Designing an antibody Fv against YtxJ

The target is the bacillithiol system redox-active protein YtxJ from Ignavibacteriota, possibly a single domain of it. The binding site combines helix, strand and loop surfaces.

Target sequence: MQENQINIAPIQNLQEESFRQLLVEPIVVLYKHSPSCGVSLFAQSEILQFALKHTEIPVYQVDVLRQRPLSTLIATETGIPHKSPQVILLREGKPLWNTSHFKIRATTLADVIAKV

Starting Fv, with heavy (HC) and light (LC) variable domains: VH: QVQLTESGPGLVAPSQSLSITCTVSGFSLSETAVHWVRQPPGKGLEWLVVIIRSGYGLYNSALKSRLSISKDNSKSQVFLKMNSLQTDDTAMYYCARLPPEYYWGQGTTLTVSS VL: DIELTQSPATLSVTPGDSVSLSCRASQSINNRLHWYQQKSHESPRLLIKYARTLESGIPSRFSGSGSGTDFTLSINSVETEDFGMYFCQQSKIIPFTFGGGTKLEIK

Predicted starting complex, target first:
Amino acid sequence: MQENQINIAPIQNLQEESFRQLLVEPIVVLYKHSPSCGVSLFAQSEILQFALKHTEIPVYQVDVLRQRPLSTLIATETGIPHKSPQVILLREGKPLWNTSHFKIRATTLADVIAKV
Amino acid sequence: QVQLTESGPGLVAPSQSLSITCTVSGFSLSETAVHWVRQPPGKGLEWLVVIIRSGYGLYNSALKSRLSISKDNSKSQVFLKMNSLQTDDTAMYYCARLPPEYYWGQGTTLTVSS
Amino acid sequence: DIELTQSPATLSVTPGDSVSLSCRASQSINNRLHWYQQKSHESPRLLIKYARTLESGIPSRFSGSGSGTDFTLSINSVETEDFGMYFCQQSKIIPFTFGGGTKLEIK
């Protein structure tokens, strides 16, 4: 598959078949992105800024328009109601924190991670 | 305070099925994943499966056709089933939490012998 | 599956010697490598998590190093209680495989 290449990019695209494996990870950041939303451009810039500074933290992106089943699965498995844009911090699949829209800030996410 | 305790049948004939229970205390199964690992006598460790919070199982693909995992959160129990047992399934079976929150049970021995 | 190759298979040493145990992964596992000690008839005991982090209660003579594919467990001045089996385990990709082990034994 063309997706077998290892990327050093700070944000990885999440595929549905890989999602449940992330639920055993000690810490992961999930970012739900909507390409048709201006608020998502702001949020994506903030997520990228965080990911560049915290290369040890896995950061995954979901395109909520193209990957609706995965977006639904995330909401079902985490119990966090869907929003877009949205960031969710998981510890072994347990949602520790989430926020959405203009509240998505690299500094807030860094502060939350430091408490973990 | 955190404990995991395995219990199983001890001795089983080939071609039969294994059912092992992991009983946990000091933490909630609704919040935590539990893994199973086995060790044949005098040999290394083999990871089998994890059950995550939601009850979904993620299996070692080499054994997936013979394994199933489930749990009862209210009883604090995880259940491992393995079908079509052969003598090389003889091992110590452990349930565990893996890093960062490490805890292992004492293990329970399964002997598969005719 | 990610294969972990441990070497040597056996290390015979005298108490007071310093030793290094190797674990090599078949592909990069970043820092998702853990070291365990196992004595006869006991469950494994975690020594090092995430390649380098000493577990609480483990003596400081144990240390871990490496990332990616090559990892080392070091024991500075082996004590009589350190003899036994040592296993590495990766936790990046399911199945979370273990190495074949290194037996540390008295010379």

Numbering runs sequentially along each chain and follows no antibody scheme. Binder residues carry HC or LC, and unprefixed residues belong to the target.

At the site, Arg20, Gln21, Leu23 and Val24 lie in a helix that leads into loop residues Glu25 and Pro26. Glu77 is also helical. Glu92 and Gly93 form a loop between strand residues Arg91 on one side and Lys94 and Pro95 on the other.

All structures and binding effects here are model predictions, not experimental findings. Each trial is compared with the parent, meaning the best design so far.

1. HC V50W with HC R53N, both in CDR-H2: predicted affinity is greatly reduced. In the parent, HC Val50 rests against Val24, while HC Arg53 lies along Gly93 and Lys94 and hydrogen bonds to the Gly93 backbone. The variant cannot be placed reliably on the target. Tryptophan may crowd Val24, or asparagine may lack the necessary reach, but the pair does not separate these possibilities.

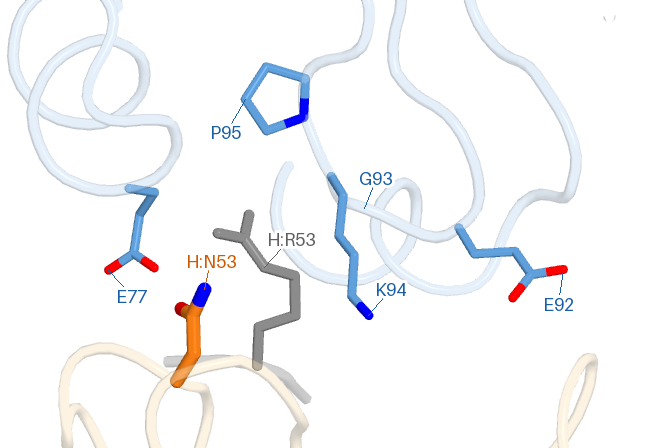
HC R53N is shown near Gly93 and Lys94, with the old side chain gray, the new one orange and target residues blue. Here and below, any dashes link polar atoms that lie close in one sampled model; a bond that most other predictions lack is treated as absent in the text.

2. HC S54Y with LC I94S is predicted to be highly unfavorable. HC Ser54 in CDR-H2 hydrogen bonds to Glu77 in the parent, and LC Ile94 in CDR-L3 leans on Gln21. One mutation puts a hydroxyl on a much longer side chain, and the other removes nonpolar surface. No dependable complex emerges, and either could be responsible.

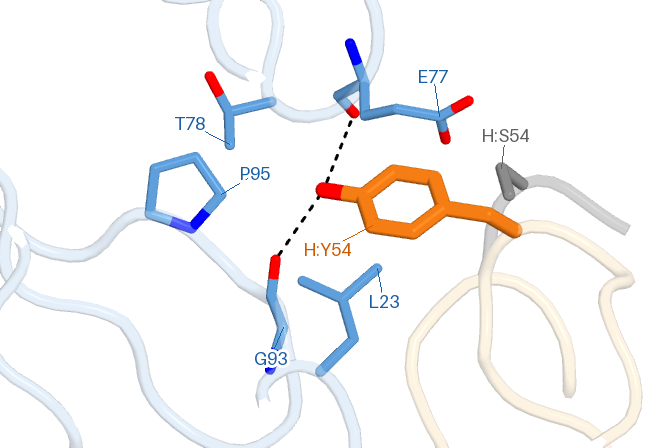
HC S54Y is shown with Leu23, Glu77, Thr78, Gly93 and Pro95.

3. As far as modelled binding goes, HC L58F is severely detrimental. HC Leu58 in CDR-H2 packs against Arg20, whereas the phenylalanine variant has no trustworthy binding geometry. Since the mutation stands alone, we can infer that a rigid ring fits here less well than leucine.

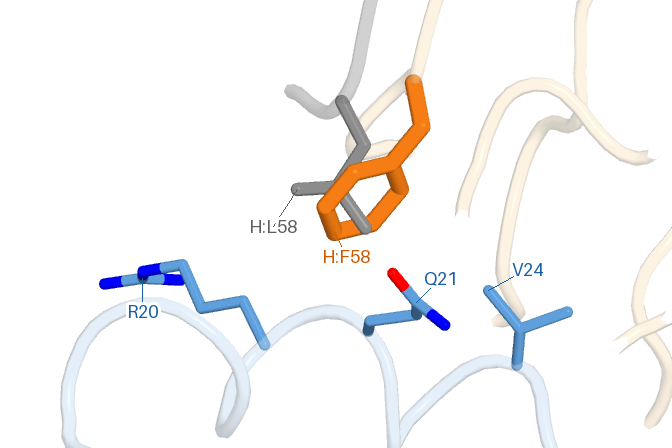
HC L58F is shown with Arg20, Gln21 and Val24.

4. HC E31D, in CDR-H1, improves predicted binding. Both acids pack against Lys94 and form a salt bridge with it, but aspartate is one methylene shorter. Elsewhere, the HC Ala33 backbone gains a hydrogen bond to Glu92, and HC Ser54 loses its bond to Glu77. The shorter acid may let the loop settle nearer Glu92. This variant becomes the parent.

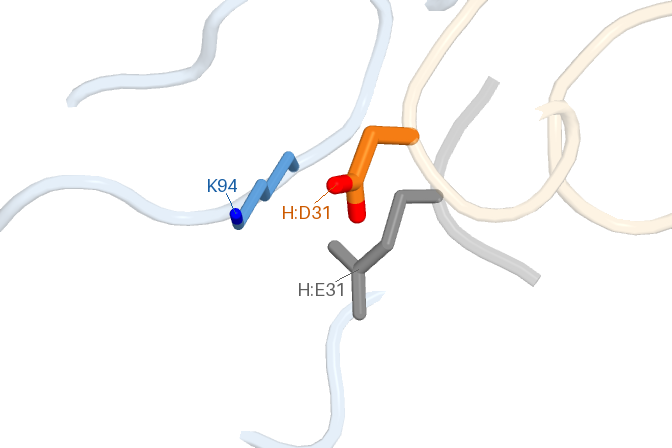
HC E31D is shown beside Lys94.

5. Binding after HC Y102F is predicted to be weaker. Neither ring at this CDR-H3 position makes lasting contact with the target. The HC Ala33 bond to Glu92 disappears, while HC Ser54 regains Glu77 and HC Pro100 meets Glu92. Removing the hydroxyl probably acts indirectly, perhaps through loop shape.

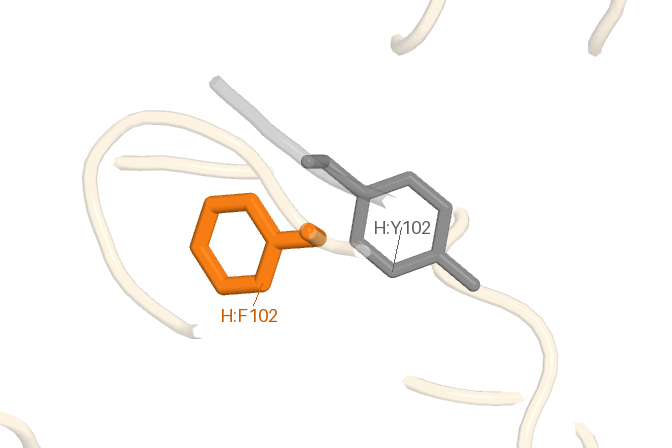
HC Y102F is shown, with no target residue near enough to draw.

6. Computed affinity after HC D31E with HC Y56W is reduced. The restored glutamate keeps the Lys94 salt bridge but loses the packing, and the HC Ala33 bond to Glu92 goes too. In CDR-H2, tryptophan lies against Arg20 as tyrosine does. Trial 4 suggests that the reversion contributes, leaving the effect of tryptophan unresolved.

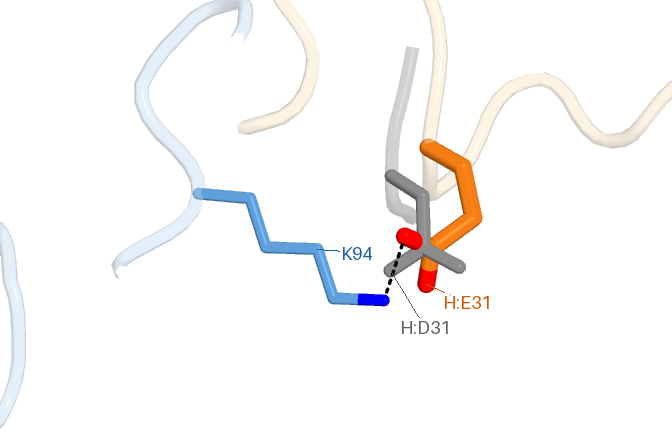
HC D31E is shown beside Lys94.

7. HC P99G with HC P100S, in CDR-H3, is predicted to be favorable. HC position 99 only grazes the target before and after. HC Pro100 packs against Pro26, whereas serine hydrogen bonds to Glu92 through both side chain and backbone. HC Arg97 gains a salt bridge to Glu92, HC Ser54 recovers Glu77 and LC Tyr50 packs against Pro26, although HC Ala33 loses its Glu92 bond. Replacing proline frees a backbone NH and loosens the loop, which plausibly helps it engage a carboxylate. Both mutations pass into the parent and share the credit.

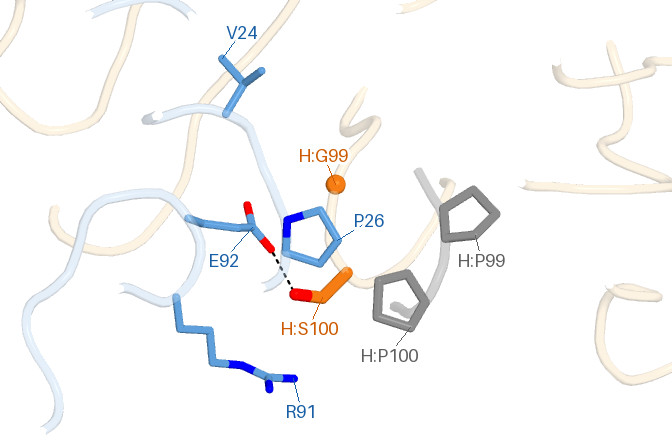
HC P99G and HC P100S are shown with Val24, Pro26, Arg91 and Glu92.

8. For predicted binding, LC R32E with LC K92Q is strongly detrimental. In the parent, LC Arg32 in CDR-L1 forms a salt bridge with Glu25, and the backbone of LC Lys92 in CDR-L3 bonds to Gln21. The variant's placement is too uncertain to assign contacts. Repulsion between the new acid and Glu25 is a reasonable suspect, though it is not tested alone.

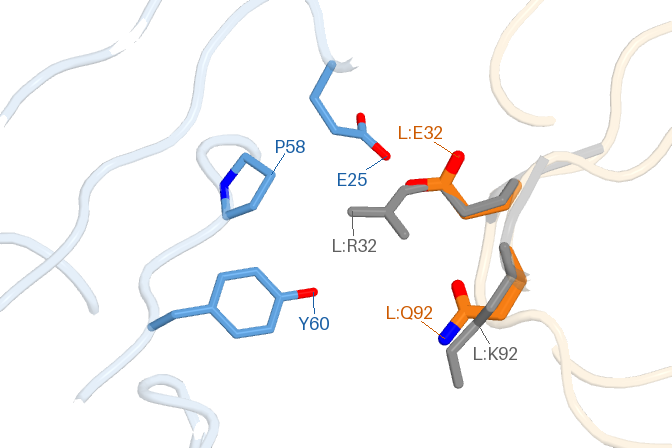
LC R32E and LC K92Q are shown with Glu25, Pro58 and Tyr60, with the variant laid onto the parent's pose.

9. HC R53S with LC F96A weakens modelled binding. HC Arg53 packs along Gly93 and Lys94, which serine merely brushes. LC Phe96 in CDR-L3 covers Val24, while alanine makes no persistent contact. The links from HC Arg97 to Glu92, LC Tyr50 to Pro26 and LC Lys92 to Gln21 also vanish. Shortening both side chains probably leaves the interface underfilled.

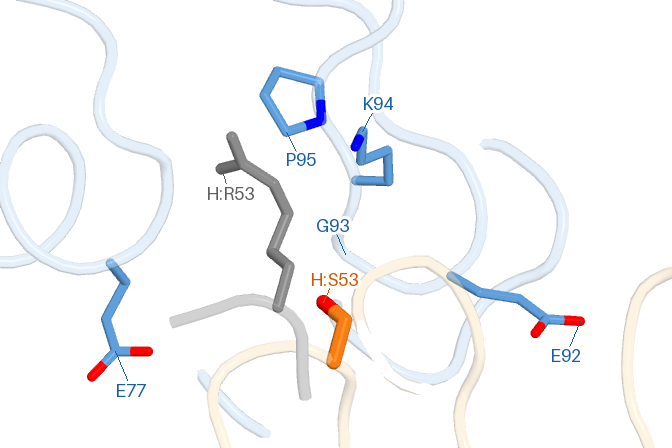
HC R53S is shown near Glu92, Gly93 and Lys94.

10. Binding after LC I93Q is expected to be about the same. Either side chain at this CDR-L3 position only skims Gln21, which may explain why the added polarity matters little. The parent keeps isoleucine.

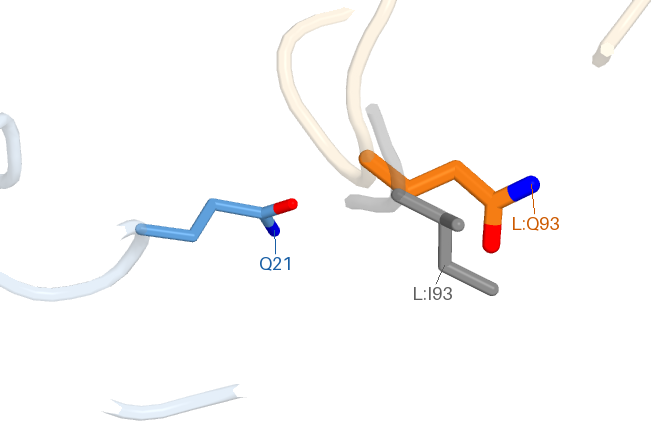
LC I93Q is shown beside Gln21.

11. Predicted affinity after HC R97P is sharply reduced. Proline cannot make the CDR-H3 arginine's salt bridge to Glu92, and the binder shifts on the target. HC Asp31 loses both its packing and its salt bridge with Lys94. HC Arg53 trades packing on Gly93 for a hydrogen bond, and HC Leu98 gains contact with Val24. Both the lost charge and the constrained backbone may contribute.

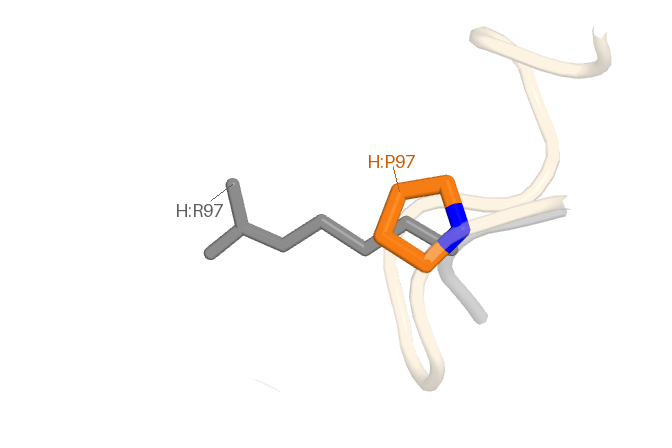
HC R97P is shown with the parent laid onto the new pose and no target residue near enough to draw.

12. HC L58Y with HC S100T is computed to be very unfavorable. Tyrosine retains leucine's contact with Arg20, adds Gln21 and hydrogen bonds to both backbones. Threonine keeps serine's Glu92 bonds and also engages Arg91, while HC Arg53 gains a bond to Gly93. These contacts do not explain the loss, although trial 3 also disfavors a ring at HC position 58.

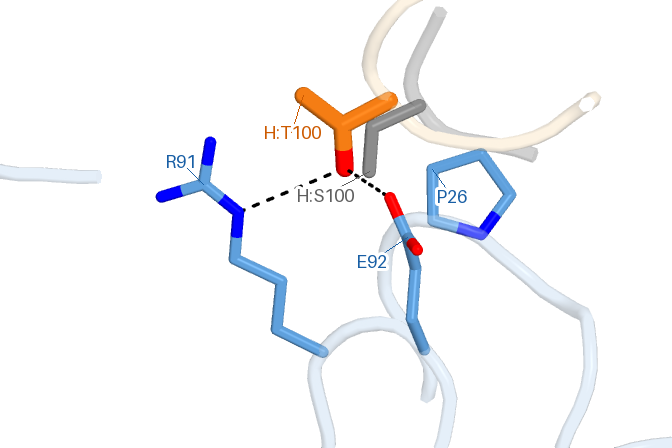
HC S100T is shown with Pro26, Arg91 and Glu92.

13. As far as predicted binding goes, HC L98I is roughly neutral. Both isomers make only glancing contact with Val24 from CDR-H3, so moving the branch point seems to change little. The parent stands.

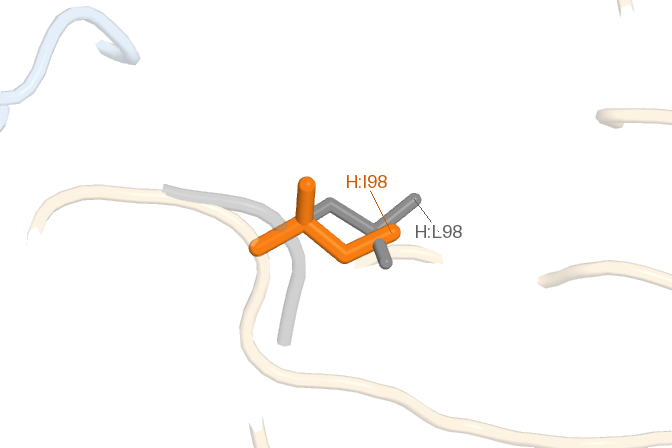
HC L98I is shown, with no target residue near enough to draw.

14. HC D31Q with HC L58I weakens computed binding. Glutamine still lies against Lys94 but has no charge for the salt bridge. Isoleucine keeps the Arg20 contact and adds Gln21. HC Arg53 gains a bond to Gly93, but Glu92 loses its side-chain links to HC Arg97 and HC Ser100, and LC Lys92 releases Gln21. The missing charge is a plausible cause, though isoleucine may share the blame.

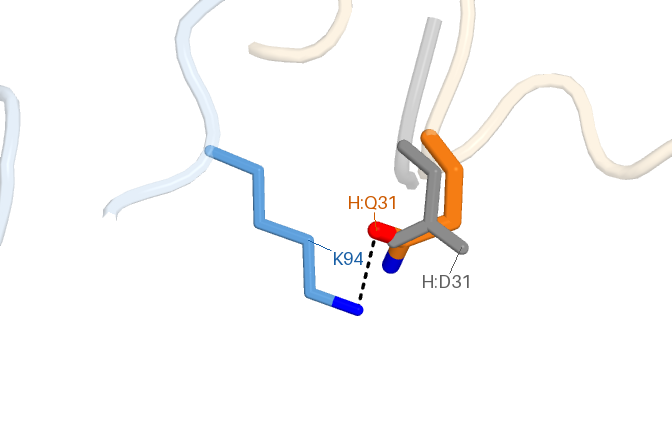
HC D31Q is shown beside Lys94.

15. Binding after HC I52F with HC S100W is predicted to be much weaker. HC Ile52 in CDR-H2 contacts Arg20 and Leu23. Phenylalanine also reaches Val24, which HC Val50 no longer touches. Tryptophan spreads over Pro26, Ile27 and Arg91, keeping the backbone bond to Glu92 but losing the hydroxyl bond. The HC Arg97 salt bridge and the packing of HC Arg53 on Gly93 are also lost. Together, the larger residues appear to gain contacts at their neighbors' expense.

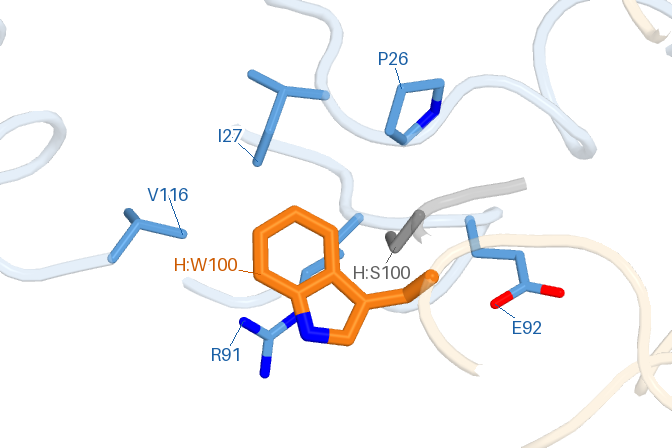
HC S100W is shown near Pro26, Ile27, Arg91 and Glu92.

16. Modelled affinity after HC A33V is improved. In CDR-H1, alanine contacts Val24, while valine packs against both Val24 and Glu92 and bonds to Glu92 through its backbone. HC Arg53 gains its Gly93 bond, although LC Tyr50 leaves Pro26 and LC Ile94 loses a backbone bond to Gln21. The small branched side chain probably fills space between the two stretches of the site. The mutation joins the parent.

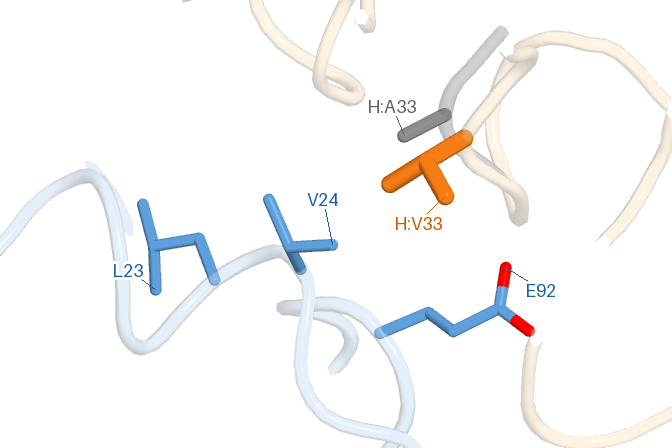
HC A33V is shown with Leu23, Val24 and Glu92.

17. HC S100Y has essentially no predicted effect. Serine now hydrogen bonds to both Arg91 and Glu92. Tyrosine keeps an Arg91 bond and the backbone bond to Glu92, and packs against Pro26, Arg91 and Glu92. That packing may offset the lost side-chain bond to Glu92. The parent keeps serine.

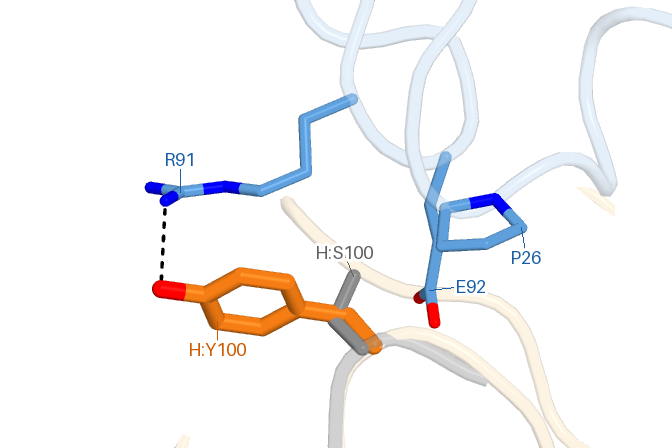
HC S100Y is shown with Pro26, Arg91 and Glu92.

18. For computed binding, LC I94T is about neutral. Threonine preserves isoleucine's packing against Gln21 and adds side-chain and backbone hydrogen bonds to it. Such bonds may only repay the cost of displacing water. The mutation is not carried forward.

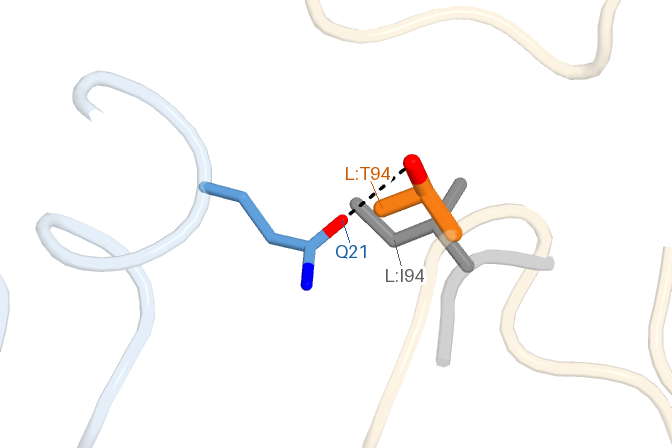
LC I94T is shown beside Gln21.

The best design overall comes from trial 16. It carries HC E31D, A33V, P99G and P100S with an unchanged LC. It is predicted to bind far better than the start, and its interface is modelled with confidence.

Final sequence: VH: QVQLTESGPGLVAPSQSLSITCTVSGFSLSDTVVHWVRQPPGKGLEWLVVIIRSGYGLYNSALKSRLSISKDNSKSQVFLKMNSLQTDDTAMYYCARLGSEYYWGQGTTLTVSS VL: DIELTQSPATLSVTPGDSVSLSCRASQSINNRLHWYQQKSHESPRLLIKYARTLESGIPSRFSGSGSGTDFTLSINSVETEDFGMYFCQQSKIIPFTFGGGTKLEIK

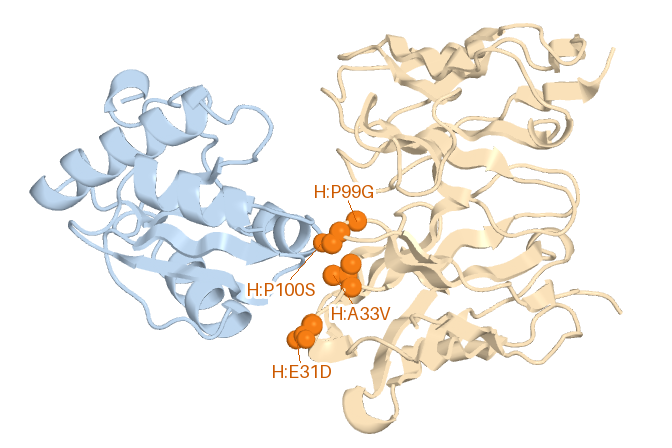
The final complex is shown with the target pale blue, the binder pale orange and side chains that differ from the start as orange spheres.

The predictions favor a binder that surrounds Glu92 and complements the charges around the site. Glu92 takes backbone hydrogen bonds from HC Val33 and HC Ser100, with a flexible glycine at HC position 99. Serine and tyrosine serve about equally at HC position 100, where both also bond to Arg91. Lys94 prefers a short acid at HC position 31, Glu25 pairs with LC Arg32, and Glu77 accepts the small hydroxyl side chain of HC Ser54. Arginine is strongly favored over proline at HC position 97, although its salt bridge is not among the final design's main contacts.

On the helix, the favored design covers Val24 with HC Val33, HC Val50 and the ring of LC Phe96. HC Ile52, HC Tyr56 and HC Leu58 gather around Arg20, with HC Ile52 also reaching Leu23. Across the site, the long HC Arg53 spans Gly93 and Lys94. Several of these are changed only in pairs, so their individual needs are less certain. LC positions 93 and 94, near Gln21, tolerate glutamine and threonine respectively.

The predictions argue against a ring at HC position 58 and against removing the hydroxyl of HC Tyr102. Paired mutations also suggest avoiding bulky aromatics at HC positions 50, 52 and 54, short replacements for HC Arg53 and LC Phe96, and loss of the charges facing Lys94 and Glu25.